Q: The target is a GNAT family N-acetyltransferase: MTIRRATIADIPTLMDLLQQVLYVHHVARPDLFQEKGVKYTEDELAALIADDNRPIFVYEDDNGKVLAHMFTIVEDVSAPKVPQKTLFIDDLCVDEAARGQKIGEKLYQFALKYAKEIGCYNLTLNVWSANKSAVRFYERQGMTPQETRMEQIID

The starting design is a 69-residue minibinder: SSERYREWVRENFRIARKIREAKNIEEAKKYRAEYIKLWRERNPRLARELAEAYYERYGDEFFLELLKQ

Here is the predicted structure of the unmutated complex.
């Protein structure tokens, strides 16, 4: 297996995995997420692939099949916060047929190593509270809540 | 139009799924060709880049020949 930067040839797989993530969100909150849709257009995805400040990584098996992606953003935090670098995981998705192979753990460990190599203070992400398995997964990796987004639906 | 774009998106996902589910080289190649043609409708430059990326990865001149059509 190899974890590497995404290329243009990976775009069909990236779009499929992004649709899988959207569907998970739709099932959890159909009032907030469409069943089908586009987070990134093909132009936007191509631009992200080329952007070293927003690296996209893929998990490739020994047969050359891409089984997962991880979208990241390198953030520079400035005043009034302490000036520091953060690696933000925007999206981490493992193909539904490939789950149960610890691919998510391998991607998370890669993110920790990468964050250290580029001098980050921390590794952060947002996880939807309704996604209990994802919350539990990140807690098991050693993450703790940084902040909470609160919601009240207006009648 | 947004309806034309939504139809394009549906086709994009359908073909991408077919590429992932392909059981052999010829089936995958068929759907990769369809995918390139679909991208050509919206972005000829990116369709060329995709065909070139497929050629670089799979070594099949078929993908370069698609650019001549």
């Amino acid at each position: 297996m190899t974890i590497r930067r995404a290329t243009i040839a990976d775009i069909p797989t990236l779009m499929d995995l992004l649709q899988q993530v959207l569907y998970v969100h739709h099932v959890a909150r159909p009032d907030l997420f469409q069943e089908k849709g586009v987070k990134y257009t093909e132009d936007e995805l191509a631009a992200l692939i080329a952007d070293d400040n927003r690296p996209i990584f893929v998990y490739e098996d020994d047969n050359g099949k891409v089984l997962a992606h991880m979208f990241t953003i390198v953030e520079d935090v400035s005043a009034p916060k302490v000036p520091q670098k953060t690696l933000f995981i925007d999206d981490l998705c493992v193909d539904e047929a490939a789950r149960g192979q610890k691919i998510g753990e391998k991607l998370y460990q890669f993110a920790l190593k990468y964050a250290k190599e580029i001098g980050c203070y921390n590794l952060t992400l947002n996880v939807w509270s309704a996604n209990k398995s994802a919350v539990r997964f990140y807690e098991r990796q050693g993450m703790t809540p940084q902040e909470t987004r609160m919601e009240q639906i207006i009648d | 139009s947004s309806e034309r774009y939504r139809e394009w998106v549906r086709e994009n996902f359908r073909i991408a799924r077919k590429i992932r589910e392909a059981k052999n080289i010829e089936e995958a190649k068929k759907y990769r060709a369809e995918y390139i043609k679909l991208w050509r409708e919206r972005n000829p430059r990116l369709a060329r880049e995709l065909a070139e990326a497929y050629y670089e990865r799979y070594g099949d001149e078929f993908f370069l020949e698609l650019l001549k059509q």

How does it sit?

A: The binder's first helix lies across target P12, M15 and D16. Its second reaches target I11, P12 and E42, and its third covers target I8, A9 and D43. All structures and affinity outcomes here are computed predictions, with no measurements behind them.

Q: The first candidate changes F to W at position 13, A to E at 16 and R to L at 20. What happens?

A: In the first helix, F13 rests on target M15, Q19 and G37, A16 meets target P12, and R20 forms salt bridges with target D16 and D95. Predicted affinity is far lower, and no reliable placement emerges. Removing a positive charge and adding a negative one near those aspartates may hurt, though no mutation is isolated.

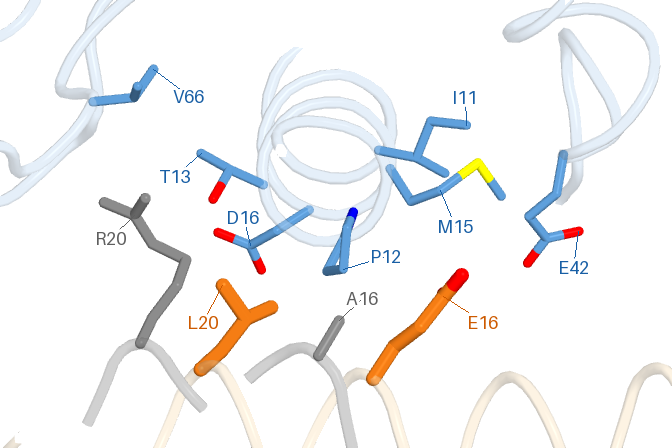
R to L at 20 and A to E at 16 near target P12 and D16, with old side chains gray, new ones orange and target residues blue. Throughout, dashed lines are the polar contacts of just the one model drawn; the text follows the consensus of the predictions, so the two can differ.

Q: What about L to M at position 46, A to G at 47 and E to A at 49?

A: In the third helix, L46 touches target E42, D43 and A46, binder A47 has no lasting contact, and E49 grazes target I8. This candidate has lower predicted affinity. Its position is uncertain, so contacts cannot explain why, although glycine may weaken the helix.

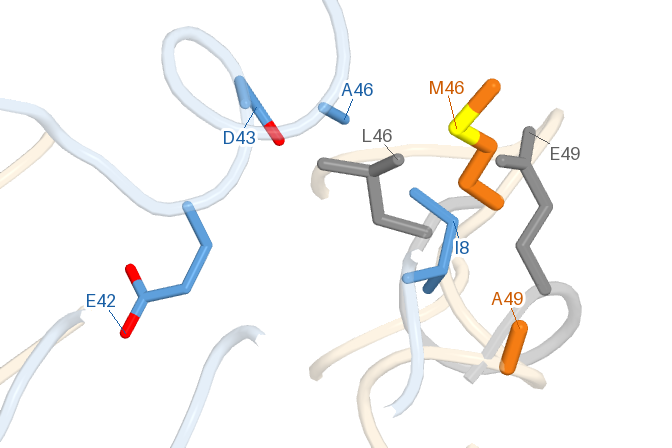
L to M at 46 and E to A at 49, with target I8, E42, D43 and A46.

Q: And Y to W at position 35 alone?

A: Y35, in the second helix, lies against target P12. Predicted affinity drops, and the binding geometry is unresolved. The larger ring may not fit.

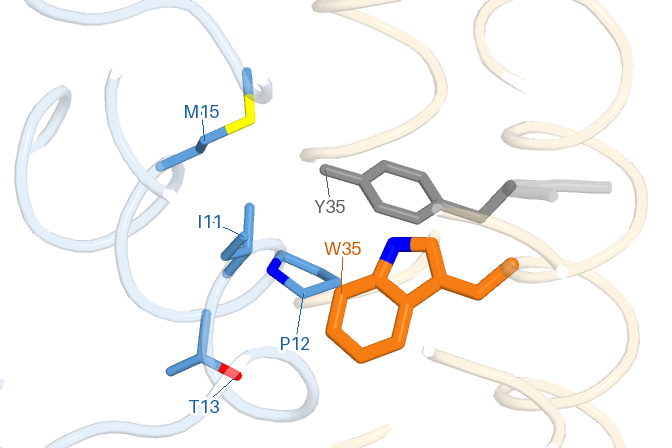
Y to W at 35, beside target I11, P12 and M15.

Q: Suppose W goes to F at position 8, L to F at 50 and Y to F at 54?

A: The old residues contact target E42, I8 and A9, respectively. Predicted affinity falls sharply. Without a dependable model of the complex, the loss cannot be traced to any one phenylalanine.

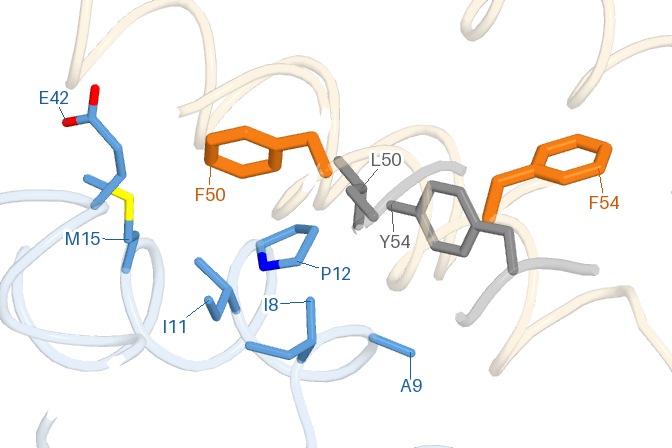
L to F at 50 and Y to F at 54, overlaid on the incumbent's pose near target I8, A9 and P12.

Q: How about Y to G at position 5, N to Y at 43 and A to W at 53?

A: Binder Y5 brushes target V38 and T41, loop residue N43 hydrogen-bonds to target D43, and A53 sits against target I8 and A9. The result is much lower predicted affinity and no trustworthy placement. Crowding by tryptophan is one possible cause.

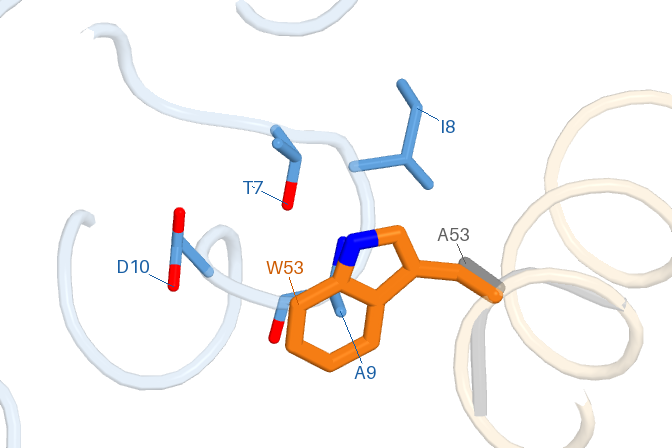
A to W at 53, overlaid on the incumbent's pose near target I8 and A9.

Q: What comes of A to S at position 16, R to A at 40 and Y to F at 54?

A: Binder A16 touches target P12 and Y54 touches target A9, while R40, in the second helix, has no regular partner. Predicted affinity is far higher, and this candidate replaces the starting design as the incumbent. S16 still meets target P12, A40 stays uninvolved, and F54 covers both target A9 and P12. A more hydrophobic ring plausibly suits that nonpolar patch, but the mutations share the credit, and F54 also appears in an earlier losing candidate.

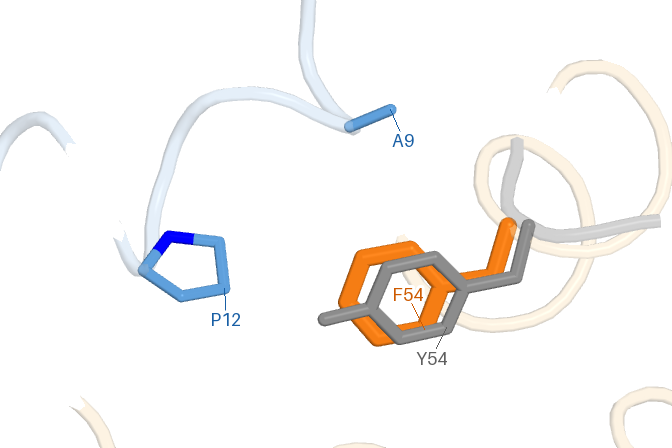
Y to F at 54, with target A9 and P12.

Q: From that incumbent, what does F to L at position 54 do?

A: F54 spans target A9 and P12. With leucine, predicted affinity is much lower. L54 reaches only target A9, and binder R57 leaves that alanine while gaining a salt bridge to target E60. The ring's reach probably matters.

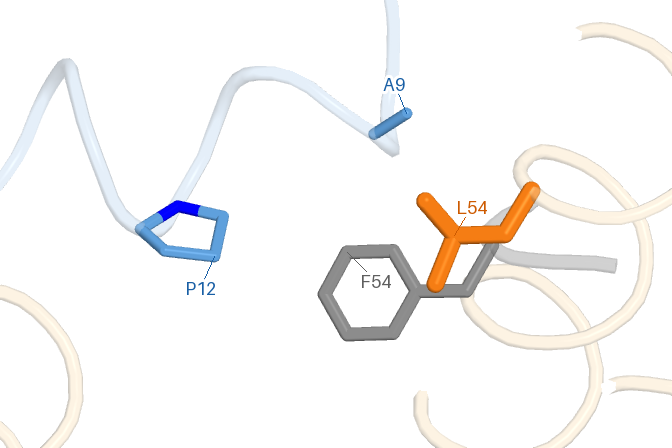
F to L at 54, with target A9 and P12.

Q: And W to Y at position 8, N to M at 12 and R to K at 45?

A: Binder W8 leans on target E42, while N12 and R45 only skim target M15 and D43, respectively. Predicted affinity is essentially unchanged, so the incumbent stays. Y8 hydrogen-bonds to target E42, M12 settles against target M15, and K45 has no stable contact. Gains and losses may cancel.

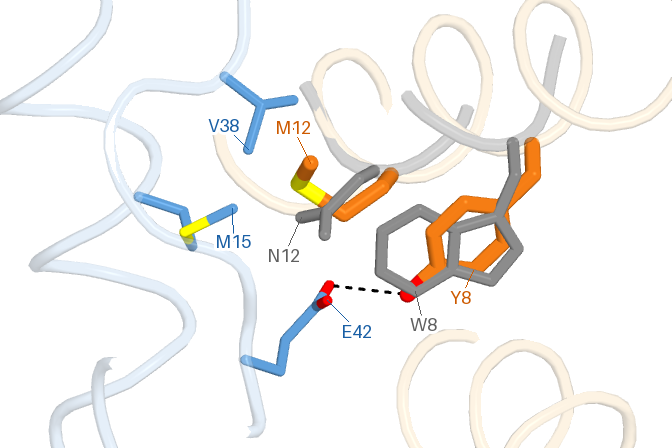
N to M at 12 and W to Y at 8, with target M15, V38 and E42.

Q: What about R to H at position 20?

A: R20 pairs with target D16 and D95 and has backbone-involving hydrogen bonds with target K65 and V66. Histidine lowers predicted affinity. It hydrogen-bonds to target K65 and D95 but loses the salt bridges, although binder R17 picks one up with target D95. A shorter, mostly neutral side chain seems less suited to this acidic spot.

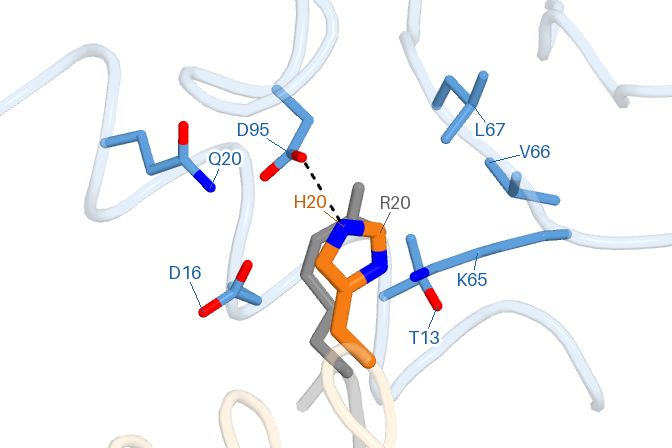
R to H at 20, among target D16, K65, V66 and D95.

Q: And A to G at position 53?

A: A53 nestles against target I8 and A9. Predicted affinity drops steeply. G53 only grazes target A9, and binder R57 trades a hydrogen bond to target T7 for a salt bridge to target E60. Losing the methyl group likely costs both packing and helix stability.

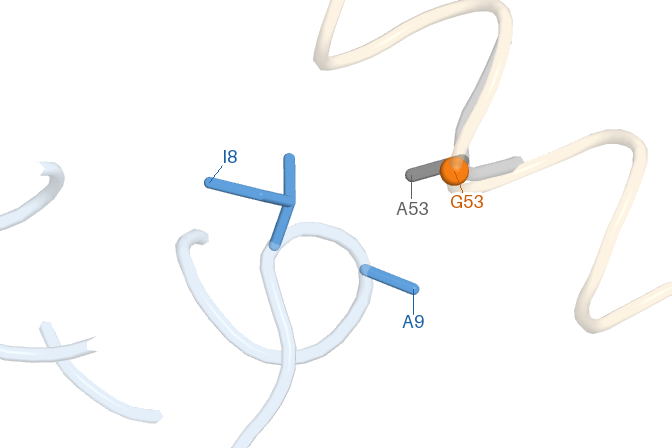
A to G at 53, with target I8 and A9.

Q: How does W to H at position 39 fare?

A: W39, in the second helix, presses against target I11 and E42. Predicted affinity rises, making this the incumbent. H39 gives up target I11 but hydrogen-bonds to target E42, as binder N12 and Y35 now do too. The smaller polar ring may let this network form around the glutamate, outweighing the loss of binder R42's salt bridge to it and of L50's packing against target I8.

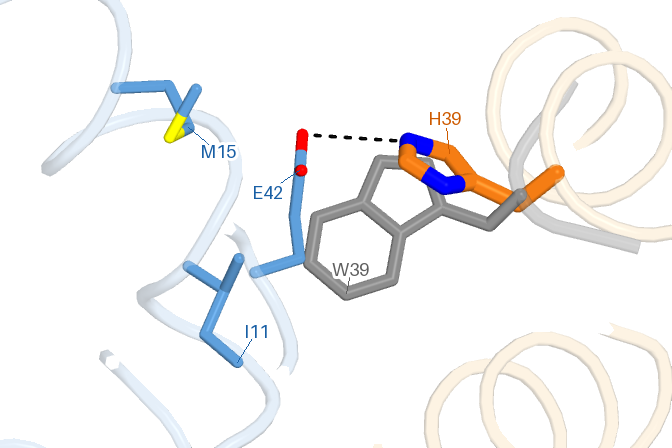
W to H at 39, with target I11, M15 and E42.

Q: What follows from E to N at position 21, R to S at 32 and K to R at 68?

A: None of these binder residues touches the target consistently. Predicted affinity stays about level, and the mutations are not kept. N21 gains a hydrogen bond to target K65, but binder R20 now sits close to that lysine's positive charge, perhaps offsetting it.

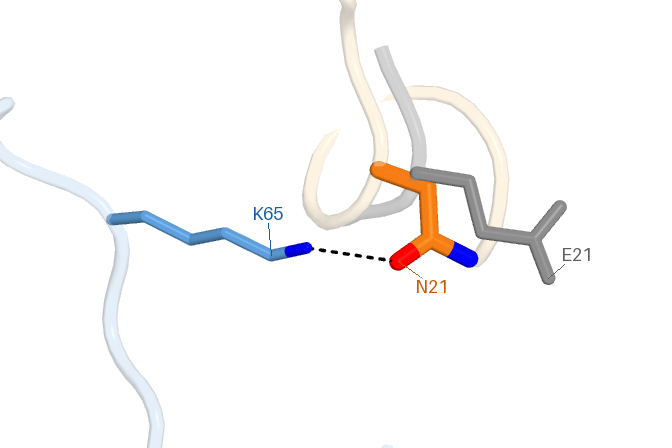
E to N at 21, with target K65.

Q: Suppose F becomes D at position 13, with Y to V at 35 and A to I at 53?

A: F13 covers target M15, Q19, G37 and V38, Y35 engages target P12 and E42, and A53 meets target I8 and A9. Predicted affinity ends up far lower, with no convincing bound arrangement. Placing a charge on a largely nonpolar surface is a plausible cause, though the other mutations may contribute.

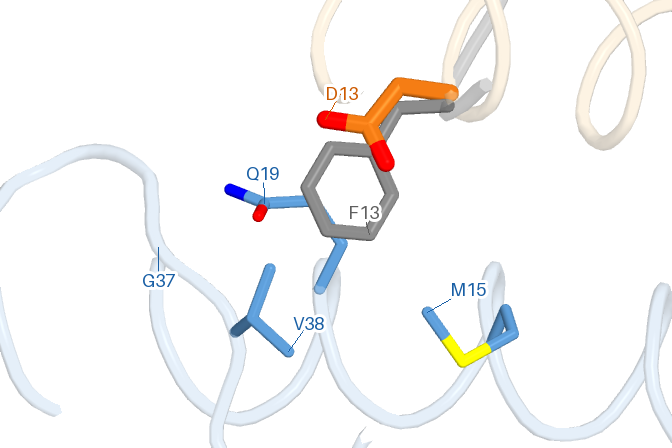
F to D at 13, overlaid on the incumbent's pose near target M15, Q19, G37 and V38.

Q: And F to E at position 13, R to V at 20 and E to L at 49?

A: F13 occupies that same surface, R20 bridges target D16 and D95, and E49 lightly touches target I8 and A46. There is a large fall in predicted affinity, and the new contacts cannot be assigned. Losing the ring and the positive charge together probably undermines the first helix's hold.

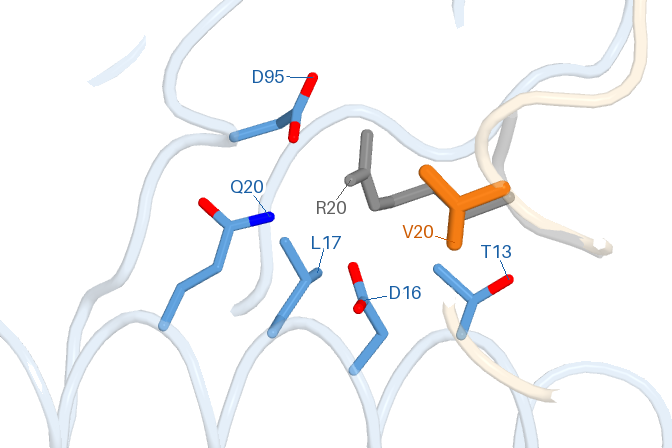
R to V at 20, overlaid on the incumbent's pose near target D16 and D95.

Q: What about N to R at position 12, R to H at 45 and L to V at 50?

A: In the incumbent, N12 hydrogen-bonds to target E42, R45 forms a salt bridge with target D43, and L50 skims target I8 and I11. Predicted affinity is lower. R12 gains contact with target M15 and a salt bridge to target E42, H45 lets go of target D43, and V50 brushes target I8. The new charge pair may not repay what is lost.

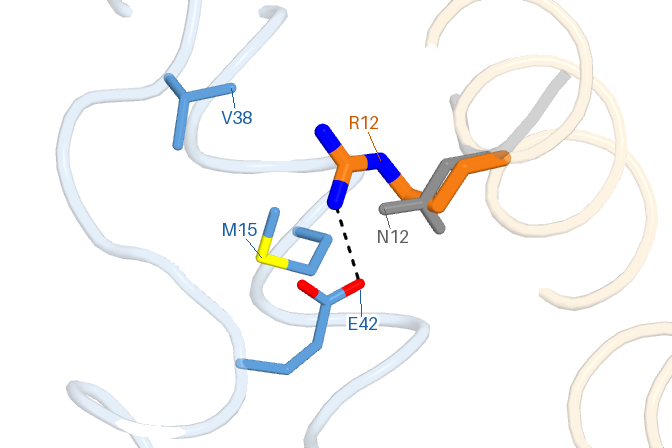
N to R at 12, with target M15, V38 and E42.

Q: And F to M at position 13, R to H at 20 and H to W at 39?

A: F13 covers the patch around target M15, R20 pairs with target D16 and D95, and H39 hydrogen-bonds to target E42. Predicted affinity is much lower. M13 retains only target Q19, H20 forms no salt bridges, and W39 regains target I11, but neither it nor binder Y35 hydrogen-bonds to target E42. The mutations at 20 and 39 each look unfavorable from single comparisons, so methionine's share is unclear.

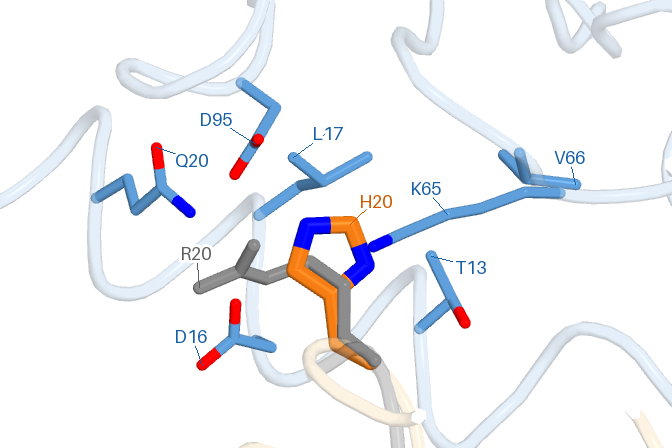
R to H at 20, with target D16, K65 and D95.

Q: Which design comes out best overall?

A: It carries A to S at position 16, W to H at 39, R to A at 40 and Y to F at 54. Its predicted affinity is far higher than the starting design's, and its interface is modelled with confidence.

Its sequence is: SSERYREWVRENFRISRKIREAKNIEEAKKYRAEYIKLHAERNPRLARELAEAFYERYGDEFFLELLKQ

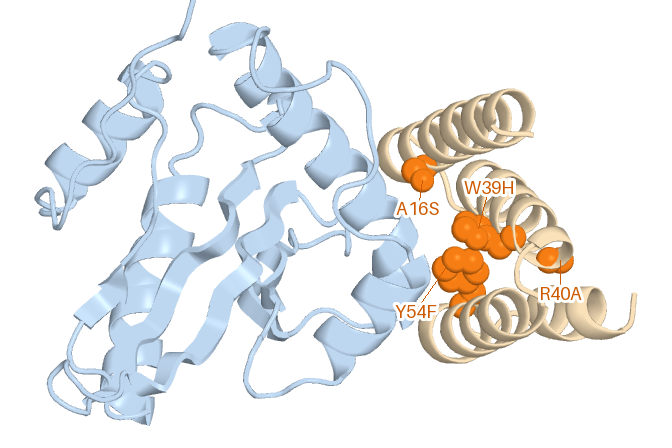
The whole final complex, with the target pale blue, the binder pale orange and side chains that differ from the start as orange spheres.

Q: What does this target want from a binder?

A: The predictions favor close nonpolar packing over target I8, A9 and P12, supplied by a small alanine at binder position 53 and a phenylalanine at 54. They favor arginine at 20 for target D16 and D95, and hydrogen-bond donors around target E42, namely binder H39, N12 and Y35. Phenylalanine at 13 also appears valuable over target M15 and V38, though it is only ever changed alongside other residues.

They disfavor glycine at binder position 53, leucine at 54, histidine at 20 and tryptophan at 35 or 39. Less certainly, since the evidence comes from combined mutations, they argue against acidic residues at 13, hydrophobic ones at 20 and bulky ones at 53.